Interviewer: Which surface of the toxin HigB-2, from Pirellulaceae, does this minibinder cover?

Designer: A patch of beta strands and neighbouring helices, mixing hydrophobic and charged side chains. All structures and outcomes here are computed predictions, not assay measurements.

Interviewer: The target sequence is: MDGDELLYFVYLDEFQDDWKSIYSDDSDELSLWALEMLIMSDPEGPPIVAGTGGLRKVRFAIAESDQGKSGGVRVCYAYFAEYHIILMMMAYPKNRKDNLSANDKAGIKKYLAITEKWLEQKSRRKPRG

The 63-residue starting binder, our first working design, is: MKRERVDITSDELLRELAEFAFREFGASEEIRREAEEFLKENSKTLRAIALFFRLFDFLQKNR

The two are predicted to dock like this:
């Protein structure tokens, strides 16, 4: 199936700060582009973190551009398929945990649910003739 | 498949979502104001955002 559809990437400030702390200097944009390509190839493939209602965790690494030998990164994002939106929420290196408690996950679940309802309302079409 | 990066800040998105939630659940002006002050100081991390929506949900269930 050819994809002429446009996917919209939205980045939370935390993700941006995380990414810069992991990929210092000039490699952060190339790595981000590679991450976007990975996610676009199968946005529903990575597993959902239990209790979050849609926070997906994908493993990412660019060995050649950064330092390959310990460079695994975990990226958490949500995919709102009906709206073609990918919300990039956090990132952390493999040797660090996400530190999300059960309460955090429940809050994320509410956040994602409200986001989807908001997107439903924004997607209302104008009346046609 | 093509991609585009949307030019919206984390704060802009969060305030839109909070305002939507307040209208959807009928939050009083006092609750809105307190929640907005909380978000102003605590909106920079996913965990703070998660805490906000968990507390808001709790308040709606226990009013």
């Amino acid at each position: 199936m050819d994809g002429d559809e446009l996917l919209y990437f939205v980045y939370l400030d935390e993700f941006q700060d995380d990414w810069k702390s992991i990929y210092s200097d000039d490699s952060d944009e190339l790595s981000l582009w590679a991450l976007e390509m990975l996610i676009m190839s199968d946005p529903e493939g990575p597993p959902i973190v239990a209790g979050t209602g849609g926070l997906r965790k994908v493993r990412f690494a660019i060995a050649e551009s950064d330092q390959g030998k310990s460079g695994g990164v975990r990226v958490c994002y949500a995919y709102f398929a009906e709206y073609h939106i990918i919300l990039m929420m956090m990132a952390y290196p493999k040797n660090r945990k996400d530190n999300l408690s059960a309460n955090d996950k429940a809050g994320i679940k509410k956040y994602l649910a409200i986001t989807e309802k908001w997107l439903e309302q924004k997607s209302r079409r104008k009346p046609r003739g | 498949m093509k991609r585009e990066r949307v030019d919206i800040t984390s704060d802009e998105l969060l305030r839109e979502l909070a305002e939507f939630a307040f209208r959807e659940f009928g939050a009083s002006e006092e609750i809105r104001r307190e929640a907005e002050e909380f978000l102003k100081e605590n909106s920079k991390t996913l965990r703070a955002i998660a805490l906000f929506f968990r507390l808001f949900d709790f308040l709606q269930k226990n009013r």

Substitutions always refer to the binder. Are F20T, I49L and R54Y together likely to harm binding?

Designer: Yes, likely harmful, so we keep the start. These positions lie in the first and third helices. Neither the start nor this mutant has a reliable placement on the target, so contacts cannot explain the difference.

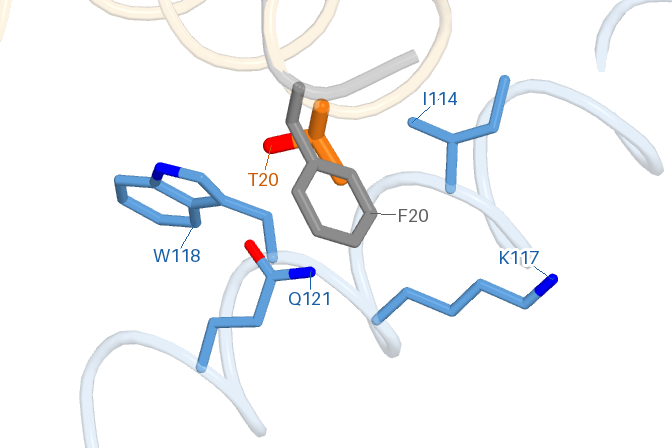
F20T near target I114, K117, W118 and Q121, with the old side chain gray, the new one orange and target residues blue. In every panel, a dashed line is a polar contact in that particular model; the text counts only contacts that most of the models share.

Interviewer: Does R47S make a better or a worse binder?

Designer: A worse one, by prediction, and we drop it. Serine removes a long, positive side chain from a loop. The charge may matter, but the binding mode remains too uncertain to tell.

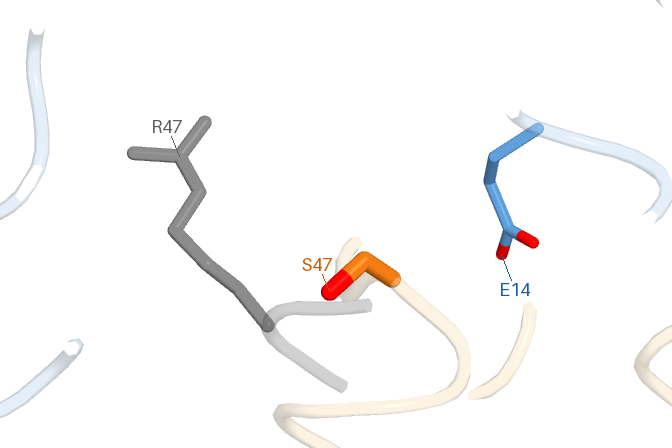
R47S near target E14, with the old binder laid onto the new pose.

Interviewer: Can a mutant with S10N, L13A and R47M out-bind the working design?

Designer: No, it is predicted to fall short. It alters two first-helix residues and again removes the loop's arginine. With no dependable pose, I cannot apportion the loss.

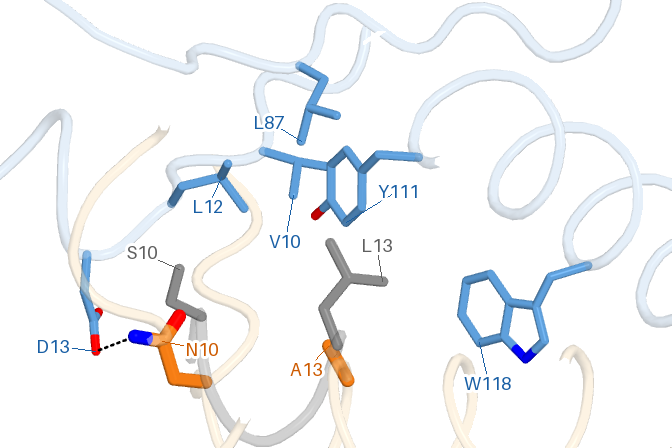
S10N and L13A near target L12, D13, Y111 and W118.

Interviewer: Do R3A, F53L and D57W improve binding?

Designer: No, the mutant is expected to bind worse, so the start stands. It trims an arginine in the binder's strand and rearranges bulk on the third helix, and it too finds no clear position on the target.

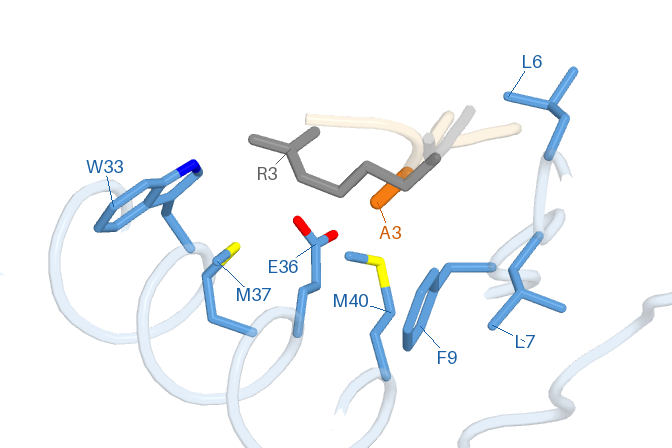
R3A near target F9, W33, E36, M37 and M40.

Interviewer: How does a mutant with A50Q and F56Y compare in affinity?

Designer: It is predicted to outperform the start, and becomes the working design. A credible pose now appears. On the third helix, Q50 hydrogen-bonds to target D104, which alanine's side chain could not do, and Y56 rests against target K110. Both add polar groups facing a partly charged helix, but their contributions cannot be separated.

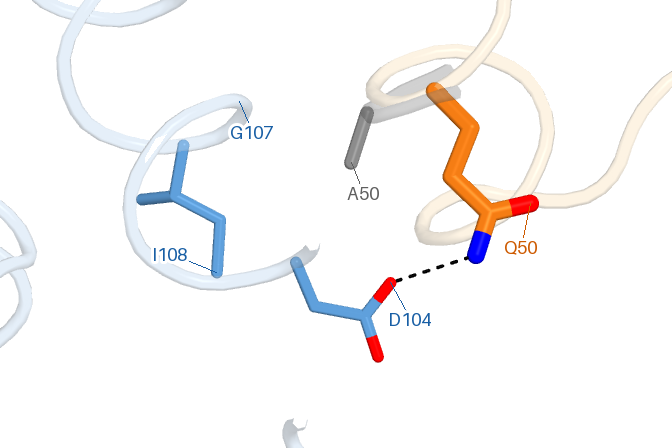
A50Q near target D104, G107 and I108.

Interviewer: After K2M, E4D and S10N, how well does it bind?

Designer: Probably far less well, so we discard them. Binder K2 and E4 pair through their backbones with the target strand at L7 and F9, E4 also lies against target Y8, and the backbone of binder S10 bonds to target D13. The mutant has no trustworthy pose. Aspartate favors strands less than glutamate does, which might weaken the pairing.

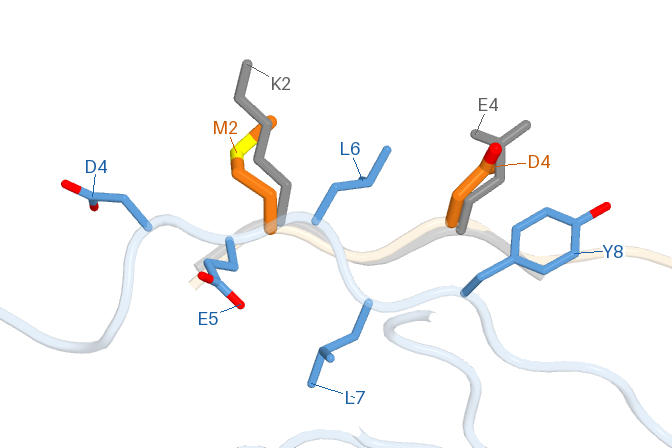
K2M and E4D beside target E5, L6, L7 and Y8.

Interviewer: Are R3H, E16R and F52L likely to be harmful?

Designer: Yes, likely very harmful, and we leave them out. Binder R3 lies across target F9, M37 and M40 and forms a salt bridge with E36. Binder E16 touches target W118, while F52 covers target K110, Y111 and I114. The mutant loses its defined placement. Histidine lacks arginine's reach and dependable charge, but it is only one suspect.

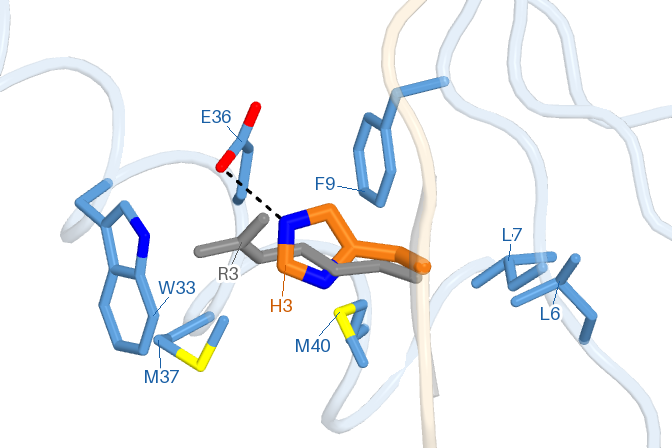
R3H near target F9, E36, M37 and M40.

Interviewer: Is the binder better or worse with A21L?

Designer: Much better, by prediction, and this becomes the working design. The first-helix alanine has no lasting contact, whereas leucine reaches target I114. Binder Y56 also gains I114, although binder L17 lets go of it and binder L13 leaves target L12. I infer that the larger hydrophobic side chain fills a gap over that isoleucine.

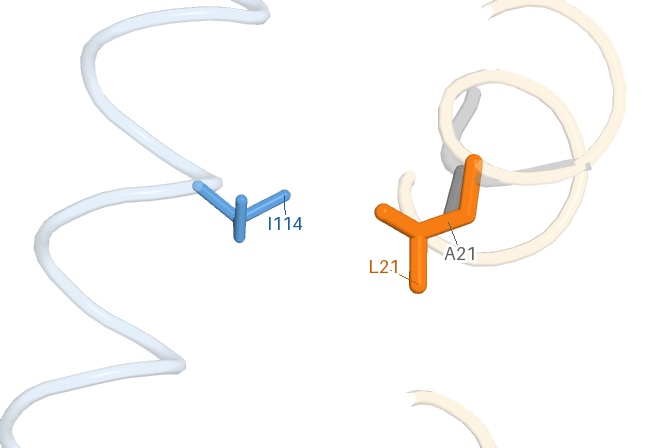
A21L beside target I114.

Interviewer: Can R5Y with V6G out-bind that design?

Designer: No, it is predicted to fall far short, and we set it aside. Binder R5 forms salt bridges with target E29 and E36 and leans on Y11 and L32. Just past the strand, binder V6 makes backbone bonds to target F9 and Y11 and touches V10. Removing the charge while loosening the adjacent backbone may be too much for this design, which no longer docks convincingly.

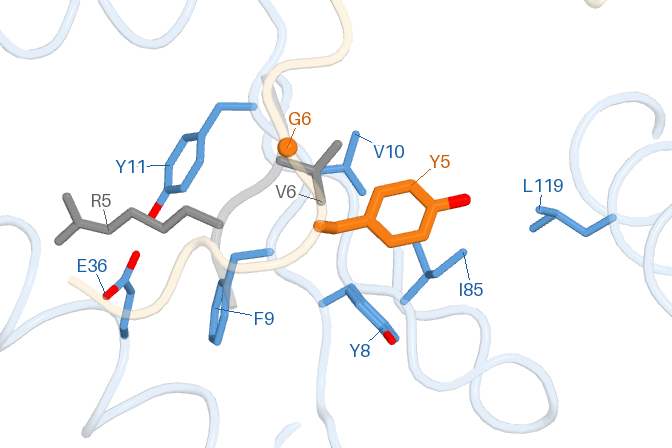
R5Y and V6G, laid onto the earlier design's pose, near target F9, V10, Y11 and E36.

Interviewer: Does V6E help it bind?

Designer: No, computed binding is much worse, so valine stays. No reliable pose survives. Glutamate would put a charge where valine meets the hydrophobic target V10, plausibly disrupting the backbone pairing there.

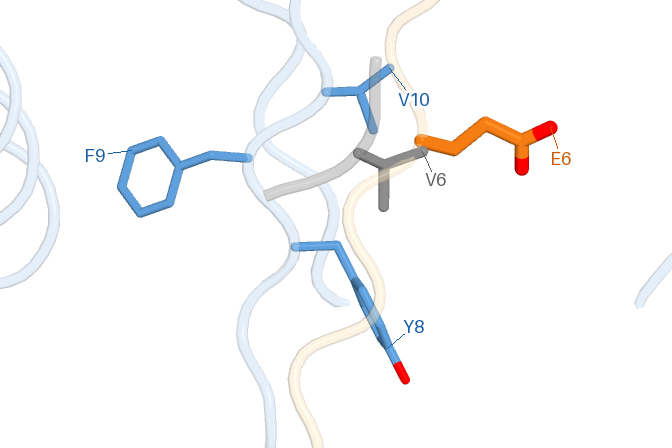
V6E, laid onto the earlier design's pose, near target Y8, F9 and V10.

Interviewer: How does affinity compare with R5Y, R23E and A48S?

Designer: It is predicted to fall short of the working design, which we retain. The binder shifts. Y5 keeps none of arginine's contacts, and binder V6 and I8 lose backbone bonds to target Y11, I8 also to D13. On the first helix, E23 removes a repulsion with target R125 but only grazes Q121. On the third, S48 bonds to target D13 and E14, where alanine had no stable contact. The gains apparently fail to cover the losses.

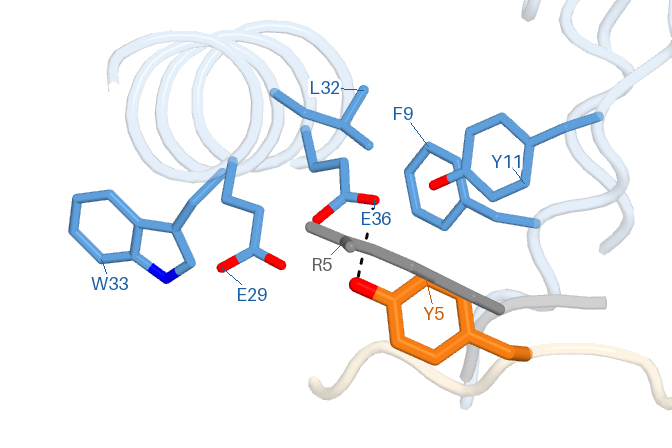
R5Y near target Y11, E29, L32 and E36.

Interviewer: How well does it bind after R3D?

Designer: Probably far less well, so we keep R3. The pose becomes unreliable from this substitution alone. Aspartate is too short to span target F9, M37 and M40, and would face E36 with a like charge. That suggests the site wants both length and positive charge.

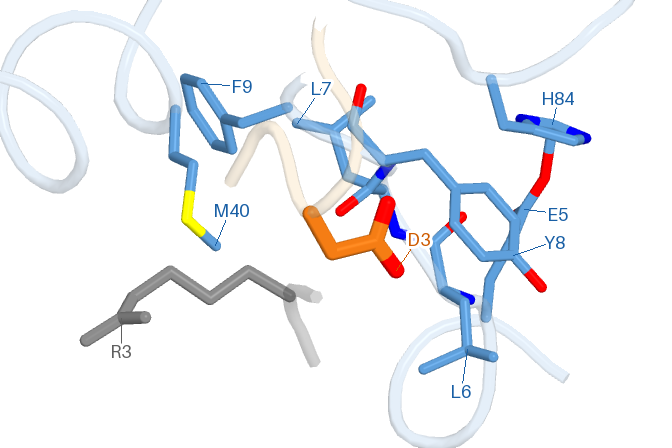
R3D, laid onto the earlier design's pose, near target L7, F9 and M40.

Interviewer: Are V6G, A48S and F52L together likely to hurt?

Designer: No, likely beneficial, and all three enter the working design. G6 keeps the backbone bond to target F9 but gives up V10 and Y11. S48 adds hydrogen bonds to target D13 and E14, and L52 holds target Y111 and I114 while releasing K110. Binder I8 trades backbone bonds for packing on target V10, and binder S10 settles against target L12 and D13. Each substitution has already appeared in a losing mutant, so their value seems to depend on their company.

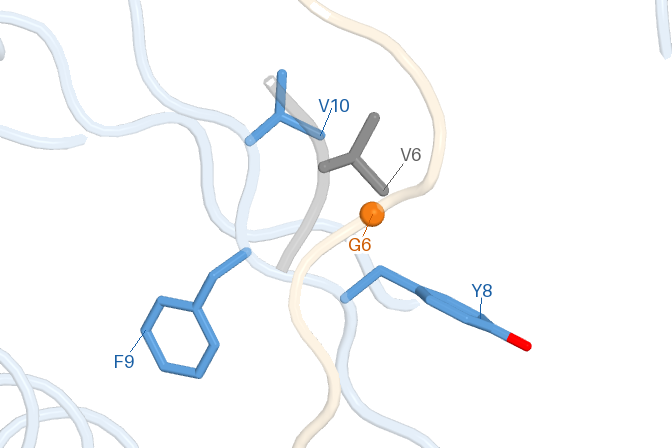
V6G near target Y8, F9 and V10.

Interviewer: Do L17V, L52Y and Y56Q give a better or a worse binder?

Designer: A much worse one, by prediction, and none is kept. Binder L17 sits against target Y111, I114 and W118, L52 against Y111 and I114, and Y56 against K110 and I114. The mutant has no convincing placement. Shortening one side chain, enlarging another and removing a ring probably spoils the fit along this target helix.

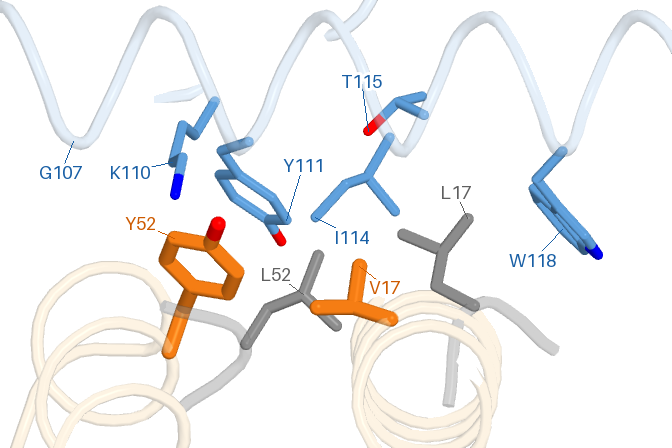
L17V and L52Y near target Y111, I114 and W118.

Interviewer: Can R5Y alone out-bind the working design?

Designer: No, the prediction is a tie, so R5 stays. Tyrosine exchanges the salt bridges to target E29 and E36, and contact with Y11 and L32, for packing on target Y8. Binder M1 and K2 lose some contacts, while binder S10 gains a hydrogen bond to target D13. Those salt bridges appear dispensable here. Y5 with G6, which fared badly before, is tolerated now that S48 and L52 are present.

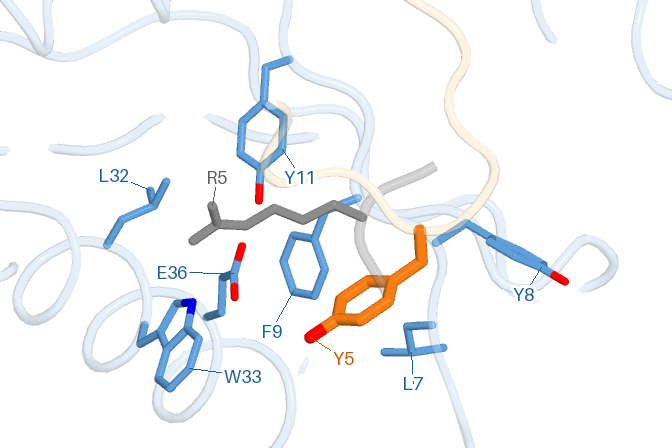
R5Y near target Y8, Y11, L32 and E36.

Interviewer: Do I49A and D57N improve binding?

Designer: Yes, predicted binding goes up, and both join the working design. Binder I49 touches target L12, E14, M89, G107, I108 and Y111, whereas alanine keeps only I108 and Y111. Neither D57 nor N57 holds any target residue. Binder R47 leaves target D13 and gains a salt bridge with D18, and binder S48 and S10 gain hydrogen bonds to target E14 and D13. The smaller residue may let this region settle, though losing the charge at 57 could also contribute.

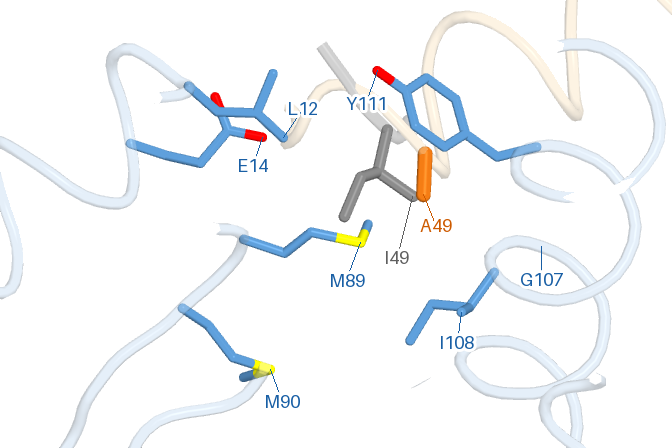
I49A near target L12, E14, M89, I108 and Y111.

Interviewer: How does a mutant with L17A and Y56F compare?

Designer: Its predicted affinity falls far short, so we reject it. Binder L17 now contacts target Y111, T115 and W118, and Y56 lies against target K110 and I114. The mutant's pose is unresolved. Alanine probably leaves a hollow, though the missing tyrosine hydroxyl may matter too.

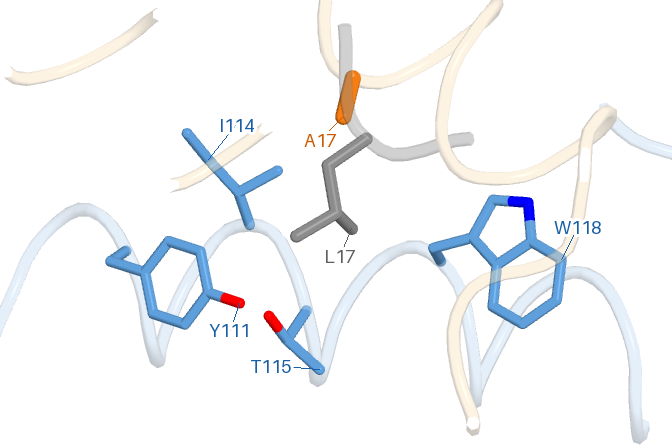
L17A near target Y111, I114, T115 and W118.

Interviewer: And after E16L with L52D?

Designer: It probably binds far less well, and the working design stands. Binder E16 rests on target W118 and L52 on target Y111 and I114, but the mutant cannot be placed reliably. Burying aspartate against those hydrophobic residues is the likelier cost, although E16L is not isolated.

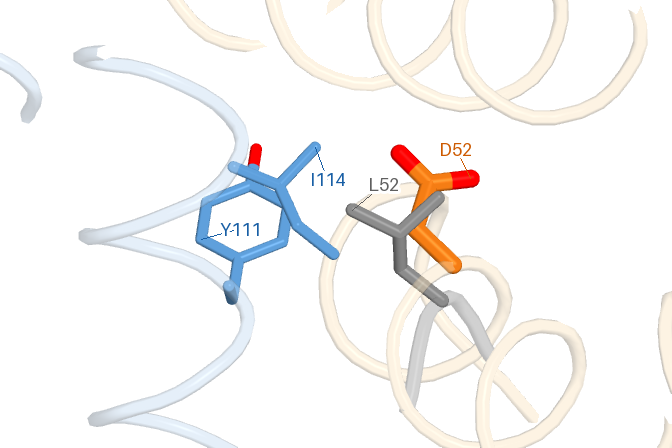
L52D, laid onto the earlier design's pose, near target Y111 and I114.

Interviewer: Which design comes out best overall?

Designer: The one carrying V6G, A21L, A48S, I49A, A50Q, F52L, F56Y and D57N. It has a confidently modelled interface and is predicted to bind far better than the start.

Its sequence is: MKRERGDITSDELLRELAEFLFREFGASEEIRREAEEFLKENSKTLRSAQLLFRLYNFLQKNR

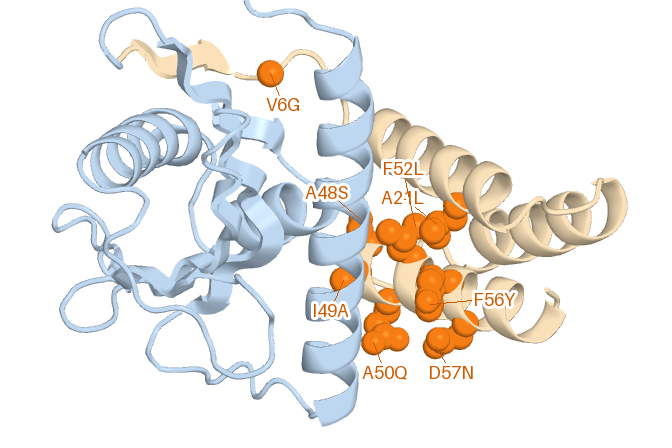
The final complex, with the target pale blue, the binder pale orange and side chains that differ from the start as orange spheres.

Interviewer: What does this target want from a binder?

Designer: The predictions favor a strand that pairs, through binder positions 2, 4 and 6, with the target backbone from E5 to F9. Position 3 wants a long, positive side chain reaching across target F9 and M40 to E36, while position 5 can be more forgiving.

They also favor hydrophobic cover for target Y111, I114 and W118, supplied by leucines at binder 17, 21 and 52 and aromatic rings at 20 and 56. Leucine at 21 has the clearest individual support. Around that core, the preferred design has a small residue at 49 and polar partners: binder R47 for target D18, S48 for E14, and Q50, which ends up bonding to N103.

They argue against acidic side chains at binder 3 and 6. Less certainly, since these come from combined substitutions, avoid shrinking L17 or putting a charge at 52.